Recognition of pyrimidine 5'-nucleotidase by a minibinder

Target, a pyrimidine 5'-nucleotidase sequence: MAELIDKYFAKHLDLPWEEAVRLHKEYYTSYGLAIEGLVRHHQINPLEYNAEVDDALPLQDIIKPDPELRNLLEGIDKSKVKIWLFTNAYVTHAKRVVRLLGIEDLFDGLTYCDYSQIPLICKPHPDMYTKAMREAGVSDVEDCYFVGM

Starting binder, 63 residues: GKLRAVIYFGGKVREIEVDADDDVDDAEMTLKVLIKLLRVAKEIINSSPSTNPVLIIDMDFYF

The two are predicted to dock like this:
Amino acid sequence: MAELIDKYFAKHLDLPWEEAVRLHKEYYTSYGLAIEGLVRHHQINPLEYNAEVDDALPLQDIIKPDPELRNLLEGIDKSKVKIWLFTNAYVTHAKRVVRLLGIEDLFDGLTYCDYSQIPLICKPHPDMYTKAMREAGVSDVEDCYFVGM
Amino acid sequence: GKLRAVIYFGGKVREIEVDADDDVDDAEMTLKVLIKLLRVAKEIINSSPSTNPVLIIDMDFYF
Repeated sequence: MAELIDKYFAKHLDLPWEEAVRLHKEYYTSYGLAIEGLVRHHQINPLEYNAEVDDALPLQDIIKPDPELRNLLEGIDKSKVKIWLFTNAYVTHAKRVVRLLGIEDLFDGLTYCDYSQIPLICKPHPDMYTKAMREAGVSDVEDCYFVGM
Repeated sequence: GKLRAVIYFGGKVREIEVDADDDVDDAEMTLKVLIKLLRVAKEIINSSPSTNPVLIIDMDFYF
């Protein structure tokens, strides 16, 4: 993924490779993801970016079904919690990943970065966290488990 | 380096560190950390006397 993003920067902004890598890193550092910088400073269409970068990945050759992960999620007591995916990915990429992992049916829903909307609302923007809690039906942060890196 | 993952619930935090393996790609490493994190979360949830409405799994897909 990172190399495809660097190629996108080099191609679409007409940059030398080292400048594409630097600018990609600068936007990731400044905004939390590269597409935010591309939208803000270069008027890039987020849906066209997603088609050329995320959707262009050969994920069928990279991602295999993960029985250990599936068994683990199945072992969570769903009478106590519903399971919600929270991601900066666009919906097509996120669904494709969890489908290839063999776990899509175990999620009760997902909150994703909507690439059809400008300005983008994504992590770490506070509105992205508000969106996730609203969509998942969380009225009090004390009433949820949040797991992540 | 090291990767850090967290579980938040009820105002408490639990951290898990995993050594990064340079011979394993980022996607495989992300899944290994996620599995370790979810094992801990499963034990907490399943043994909890109270019901919490949502488990939010914060995951970005870098490959």

The site combines exposed strand edges with a hydrophobic surface. The binder's third strand (53–58) lies between target segments K82–F86 and Y145–V147, hydrogen-bonding to both backbones, and its first strand pairs with target F146 and G148. Its helix covers target L69, L72 and I76, while its tail (59–63) runs past target T87 and H93. Every structure and binding effect described here is predicted by computation, not measured.

Mutations are always in the binder. Each mutant is compared with the parent, the best design so far, and is discarded unless stated otherwise.

1. F9L, L34Q and I56H give a large predicted loss. L9 still touches target Y145, and position 34 has little contact before or after. H56 keeps the strand pairing and reaches target A132, but sets a polar ring among target W84, F86 and F146. That mismatch is a plausible cost, though it is not tested alone.

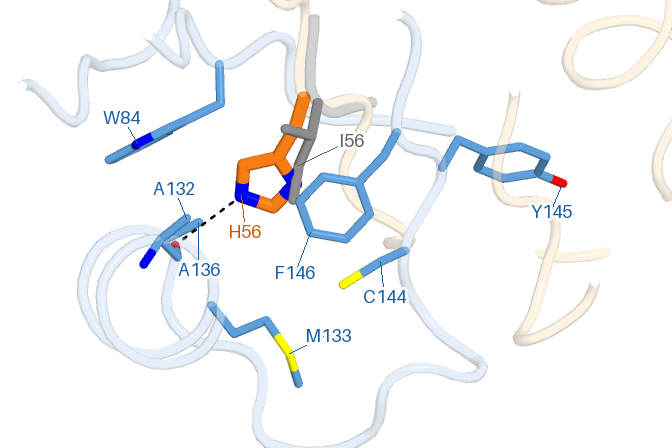
I56H near target W84, A132 and F146, with the old side chain gray, the new one orange and target residues blue. Dashes in these pictures mark polar contacts in a single prediction; the text follows the consensus of the predictions, so the two can differ.

2. I35V, I56N and D60A come out far behind in the prediction. V35 withdraws from target E68, L69 and L72, and N56 puts an amide against target F86 and F146. A60 forfeits the salt bridge to target K123 and hydrogen bonds to T87 and N88. Any of the three could contribute.

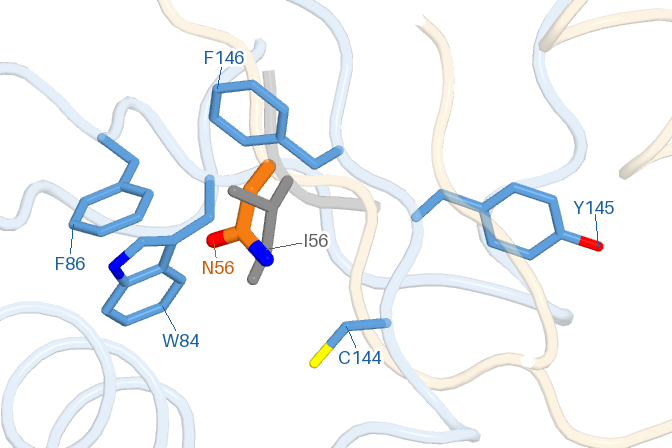
I56N beside target W84, F86 and F146.

3. The L38F, I56R, I57S mutant is predicted to bind much worse. F38 extends its reach to target L69 and L73, but R56 and S57 lose their packing and their backbone bonds to both flanking target strands. The middle of the binder strand appears to need nonpolar side chains to stay seated.

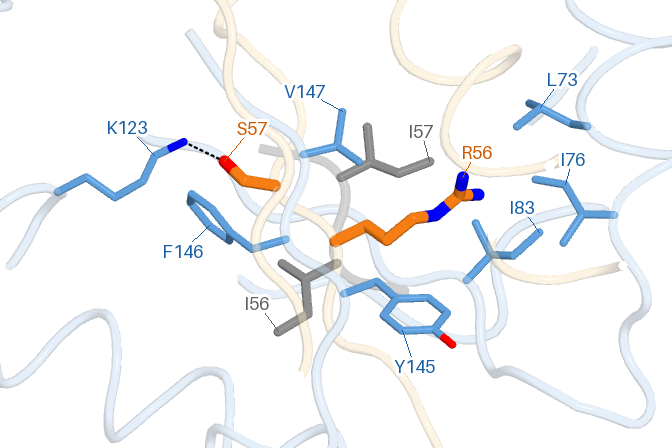
I56R and I57S with target I83, Y145, F146 and V147.

4. R4K leaves the prediction essentially unchanged. Both side chains are positive, and each only grazes target M149.

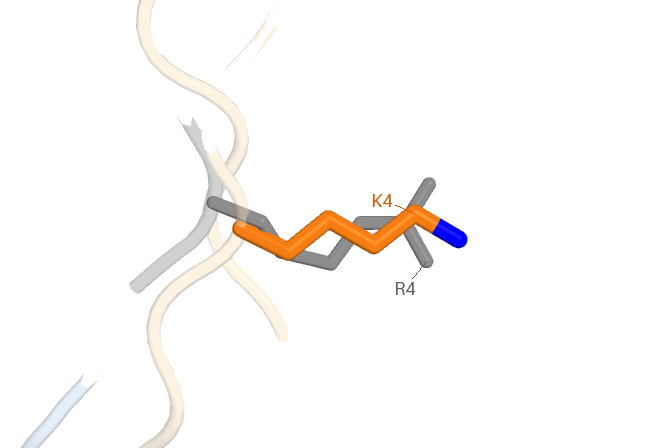
R4K, with no target residue near enough to draw.

5. With L34Q, I44M and L55V, the binder underperforms in silico. Q34 makes only marginal contact, and M44 stays on target Y145. V55 keeps its backbone bonds but trades target V147 for V81, while binder I57 also leaves V147. Thinner hydrophobic packing may be responsible.

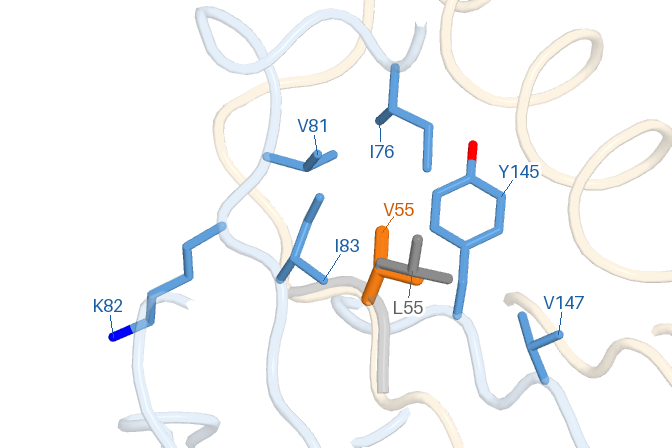
L55V among target V81, Y145 and V147.

6. P53V is neutral in the prediction. Unlike proline, valine has a backbone NH, and a new backbone bond forms with target K80. Neither this nor added packing on target V81 and Y145 brings a net benefit.

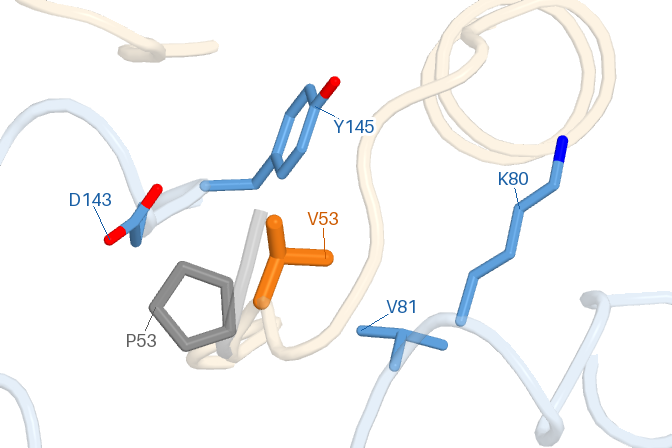
P53V near target K80, V81, D143 and Y145.

7. P53K yields a predicted gain, and this mutant becomes the parent. Lysine picks up target K80 and Y145 as valine does, but also donates a hydrogen bond to the backbone of target E142. The comparison suggests that the benefit comes from a long, positive side chain reaching the target's acidic E142–D143 loop.

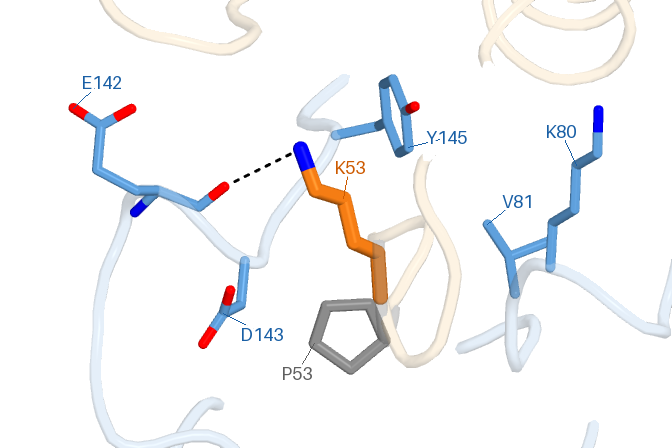
P53K near target K80, E142, D143 and Y145.

8. F9L, L34D and I44V bring a predicted loss. The smaller L9 and V44 largely release target Y145, and D34 abandons the leucine's contact with target L69. A carboxylate probably suits this nonpolar neighborhood poorly, although its effect cannot be separated from the others.

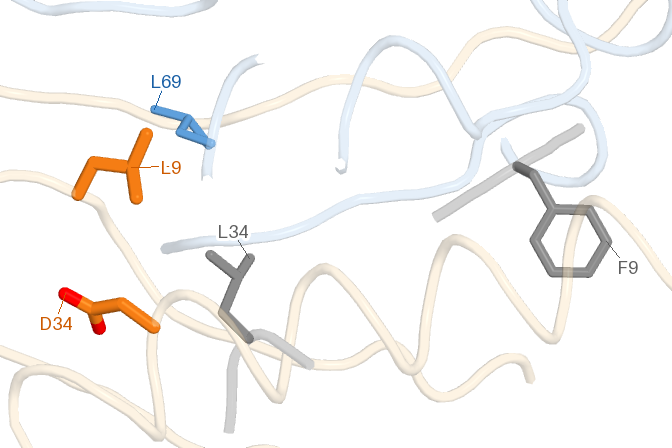
F9L and L34D with target L69, the old binder overlaid on the new pose.

9. The combination V6M, I45F and D58L comes out behind in the prediction. M6 preserves the backbone bond to target G148, while F45 loses target I76. L58 still lies against target K123 but cannot replace the aspartate's salt bridge, a likely penalty.

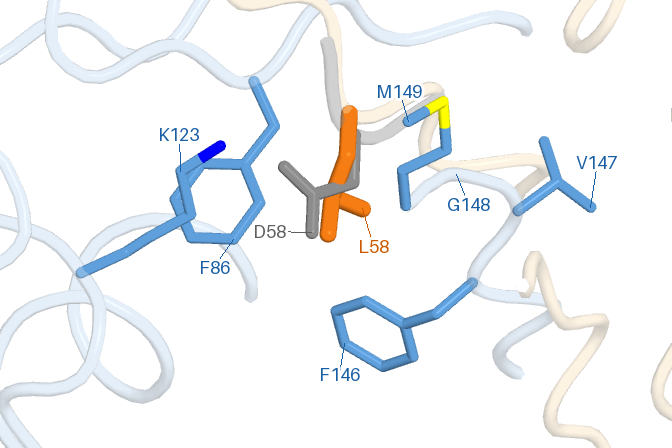
D58L beside target F86, K123 and F146.

10. N52E, V54A and L55F finish level with the parent in silico. All three retain their backbone bonds. A54 gives up packing on target K82 and A136, whereas F55 adds I76 and I83, so the changes may offset one another.

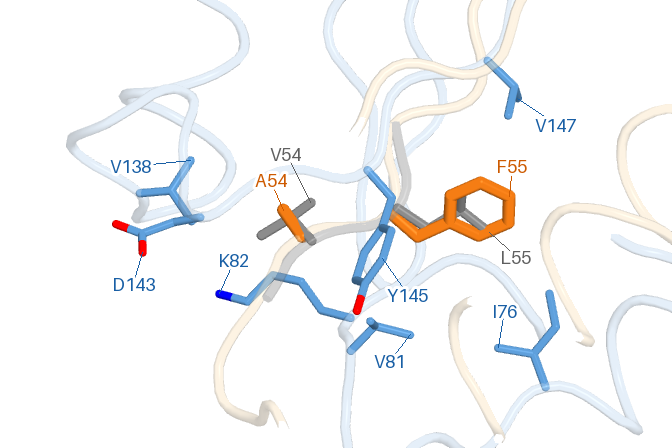
L55F and V54A with target I76, V81, K82 and V138.

11. The mutant carrying K42H, S50Q and K53P is predicted to bind worse. H42 loses target L72, and position 50 remains peripheral. Restoring proline removes the hydrogen bonds to target K80 and E142, which, given mutant 7, could by itself account for the result.

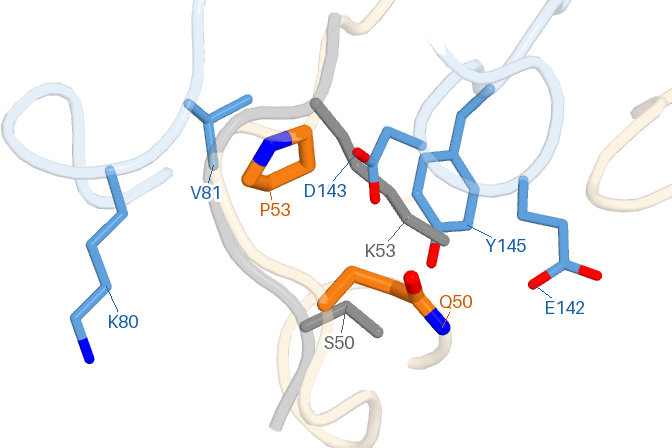
K53P and S50Q near target K80, E142 and D143.

12. A41M, F61L and F63V together outperform the parent in silico and are carried forward. Where alanine scarcely reaches target V147, the longer, flexible M41 packs against both V147 and Y145. The tail also rearranges: L61 keeps target V97 but sheds L85 and A94, V63 moves from target M1, L59, I63 and V97 to N88 and A89, and binder Y62 takes over the contact with target L59. Either better filling at 41 or the new tail position could explain the gain.

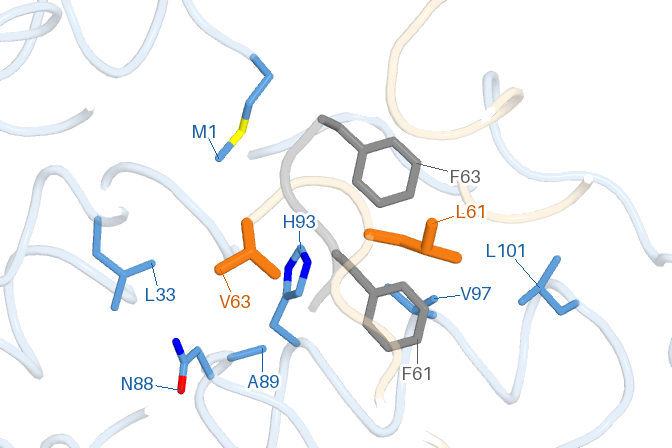
F63V and F61L with target N88, A89, H93 and V97, the old binder overlaid on the new pose.

13. I35Y, L38V and V54R make no appreciable predicted difference. Y35 covers the same target residues as isoleucine, V38 loses target V147, and the salt bridge from binder R39 to target E68 disappears. R54 bonds to the backbone of target A136, a benefit perhaps cancelled by the like charge of target K82 nearby.

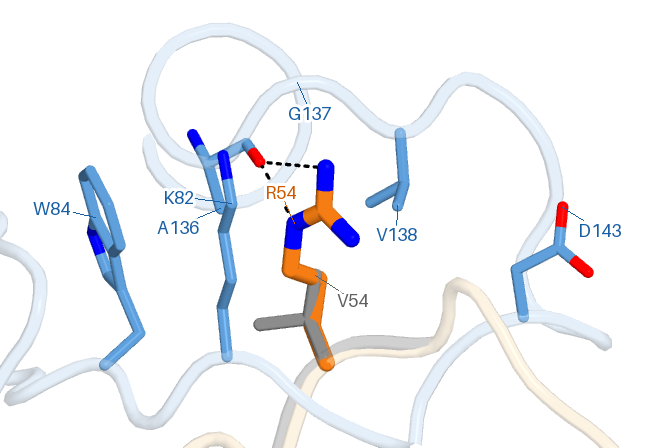
V54R beside target K82, A136 and V138.

14. With N46L, K53R and L55F, predicted binding holds steady. L46 cannot make asparagine's hydrogen bonds to target G75 and D77, but F55 adds packing on target I76, V81 and V147. R53 keeps the bond to target E142, suggesting that arginine can stand in for lysine.

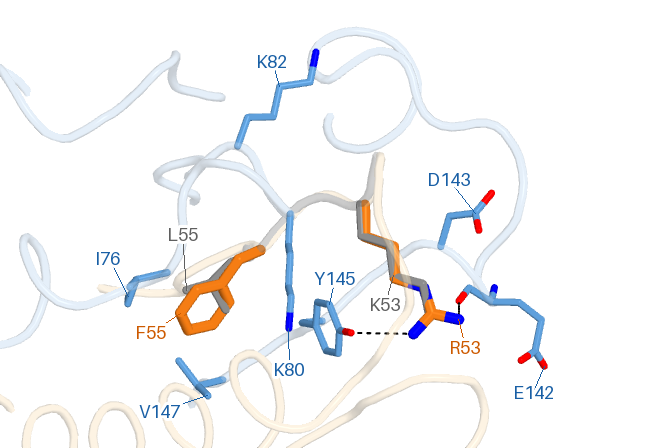
L55F and K53R with target I76, E142, Y145 and V147.

15. A5G, G10P and I57V come out ahead in the prediction and define the new parent. Position 5 stays marginal, and V57 loses target I83 while keeping F107, V147 and the strand pairing. P10 rests on target E142 and Y145, where glycine has no lasting contact, and binder Y8 gains a hydrogen bond to target V141. Proline may help by stiffening this loop, but no mutant isolates it.

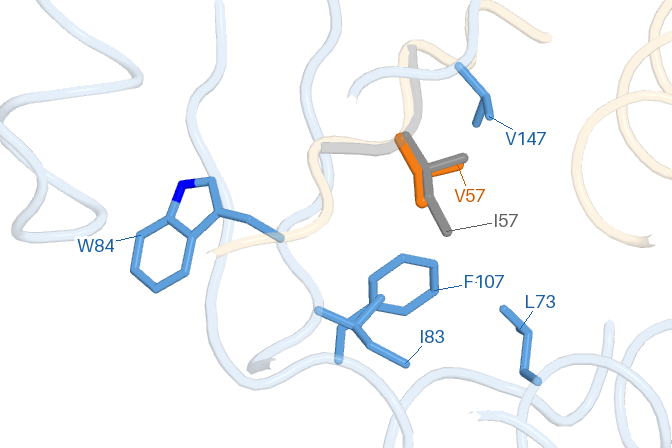
I57V among target I83, F107 and V147.

16. V33E, K42Q and Y62M cause a large predicted loss. E33 and Q42 preserve their packing, although E33 brings a charge against target M149. M62 retains target M1 but loses L59, I62, I63 and the backbone bond to H93, and binder D60 loses its bonds to target T87 and N88. The tyrosine may therefore anchor the tail.

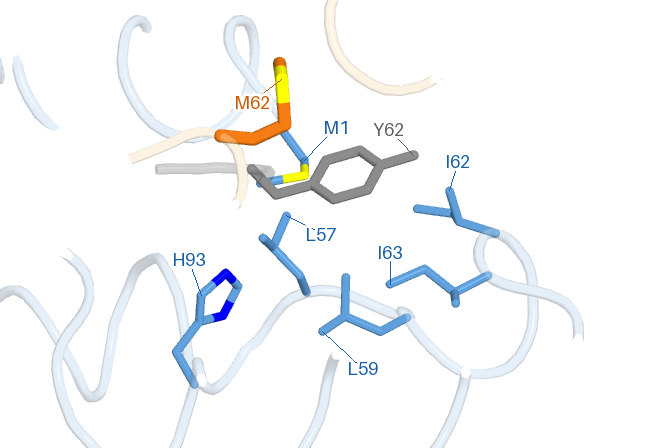
Y62M near target M1, L59, I62 and I63.

17. R4K, D19E and V24E match the parent in silico. None of these positions engages the target firmly, before or after mutation.

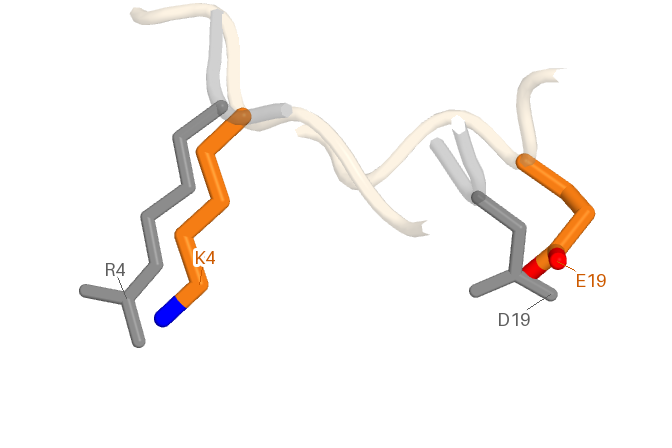
R4K and D19E, with no target residue close enough to show.

18. The Y8L, L55F, Y62H mutant underperforms in silico. L8 lacks the hydroxyl to bond with target V141 and also loses C144, while H62 leaves the target's L59, I62 and I63 patch. F55 broadens its packing, as it does in two neutral mutants, so the missing tyrosines are the likelier cause.

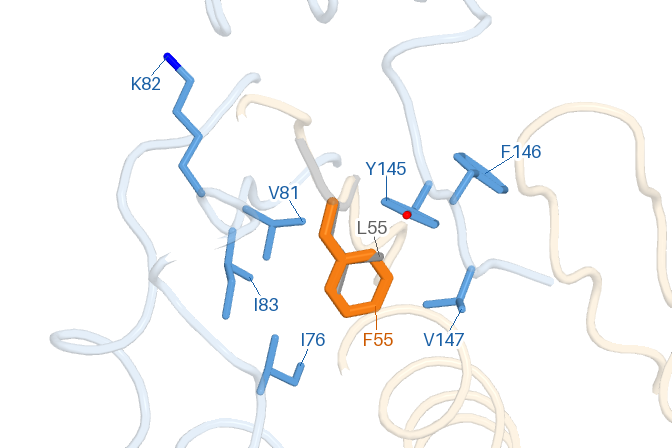
L55F among target I76, V81, I83 and V147.

19. I35M, L37F and L55V fall far behind in the prediction. M35 adds target L72, F37 loses G148, and V55 adds V81. Elsewhere, binder Y8, T30 and V57 lose contacts with target V141, M149 and V147, respectively. The bulkier F37 or the branched V55 may disturb the fit, but these modest shifts do not readily explain so large a loss.

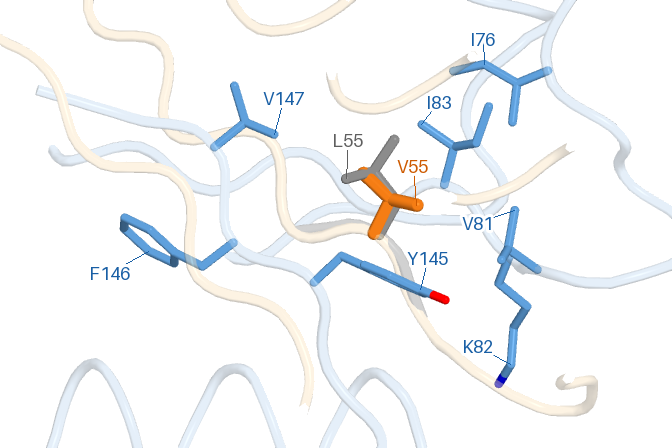
L55V beside target V81, I83, Y145 and V147.

The best design overall is mutant 15, which carries A5G, G10P, A41M, P53K, I57V, F61L and F63V. It is predicted to bind far better than the starting binder, and its interface is modelled with confidence.

Final binder: GKLRGVIYFPGKVREIEVDADDDVDDAEMTLKVLIKLLRVMKEIINSSPSTNKVLIVDMDLYV

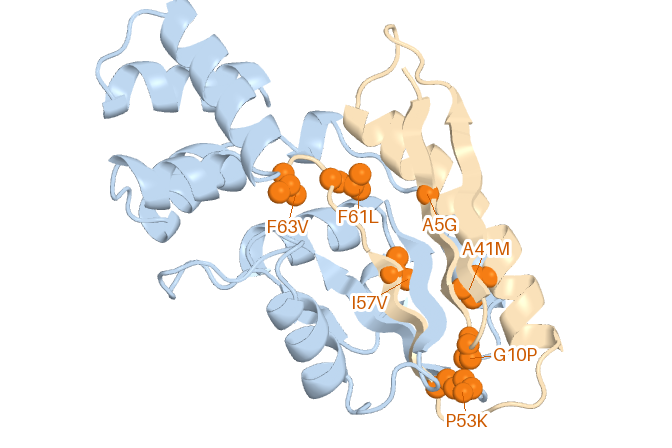
The final complex, with the target pale blue, the binder pale orange and side chains that differ from the start as orange spheres.

For this target, the predictions favor a binder strand paired along both edges, with nonpolar side chains at its center: leucine or phenylalanine at 55, isoleucine at 56, and valine or isoleucine at 57. Charges belong at its ends, with lysine or probably arginine at 53 reaching target E142, and aspartates at 58 and 60 facing target K123. Around the strand, the favored binder offers a hydrophobic helix face including L37, M41 and I45, places Y8, F9 and P10 against target V141–F146, and sets Y62 on the target's L59, I62 and I63 patch.

The predictions disfavor mutants with polar residues at binder positions 34, 56 or 57, proline at 53, valine at 55, or replacements for those aspartates and tyrosines. Only the benefit of lysine at 53 rests on a single mutation; the other preferences are inferred from contacts and combined changes.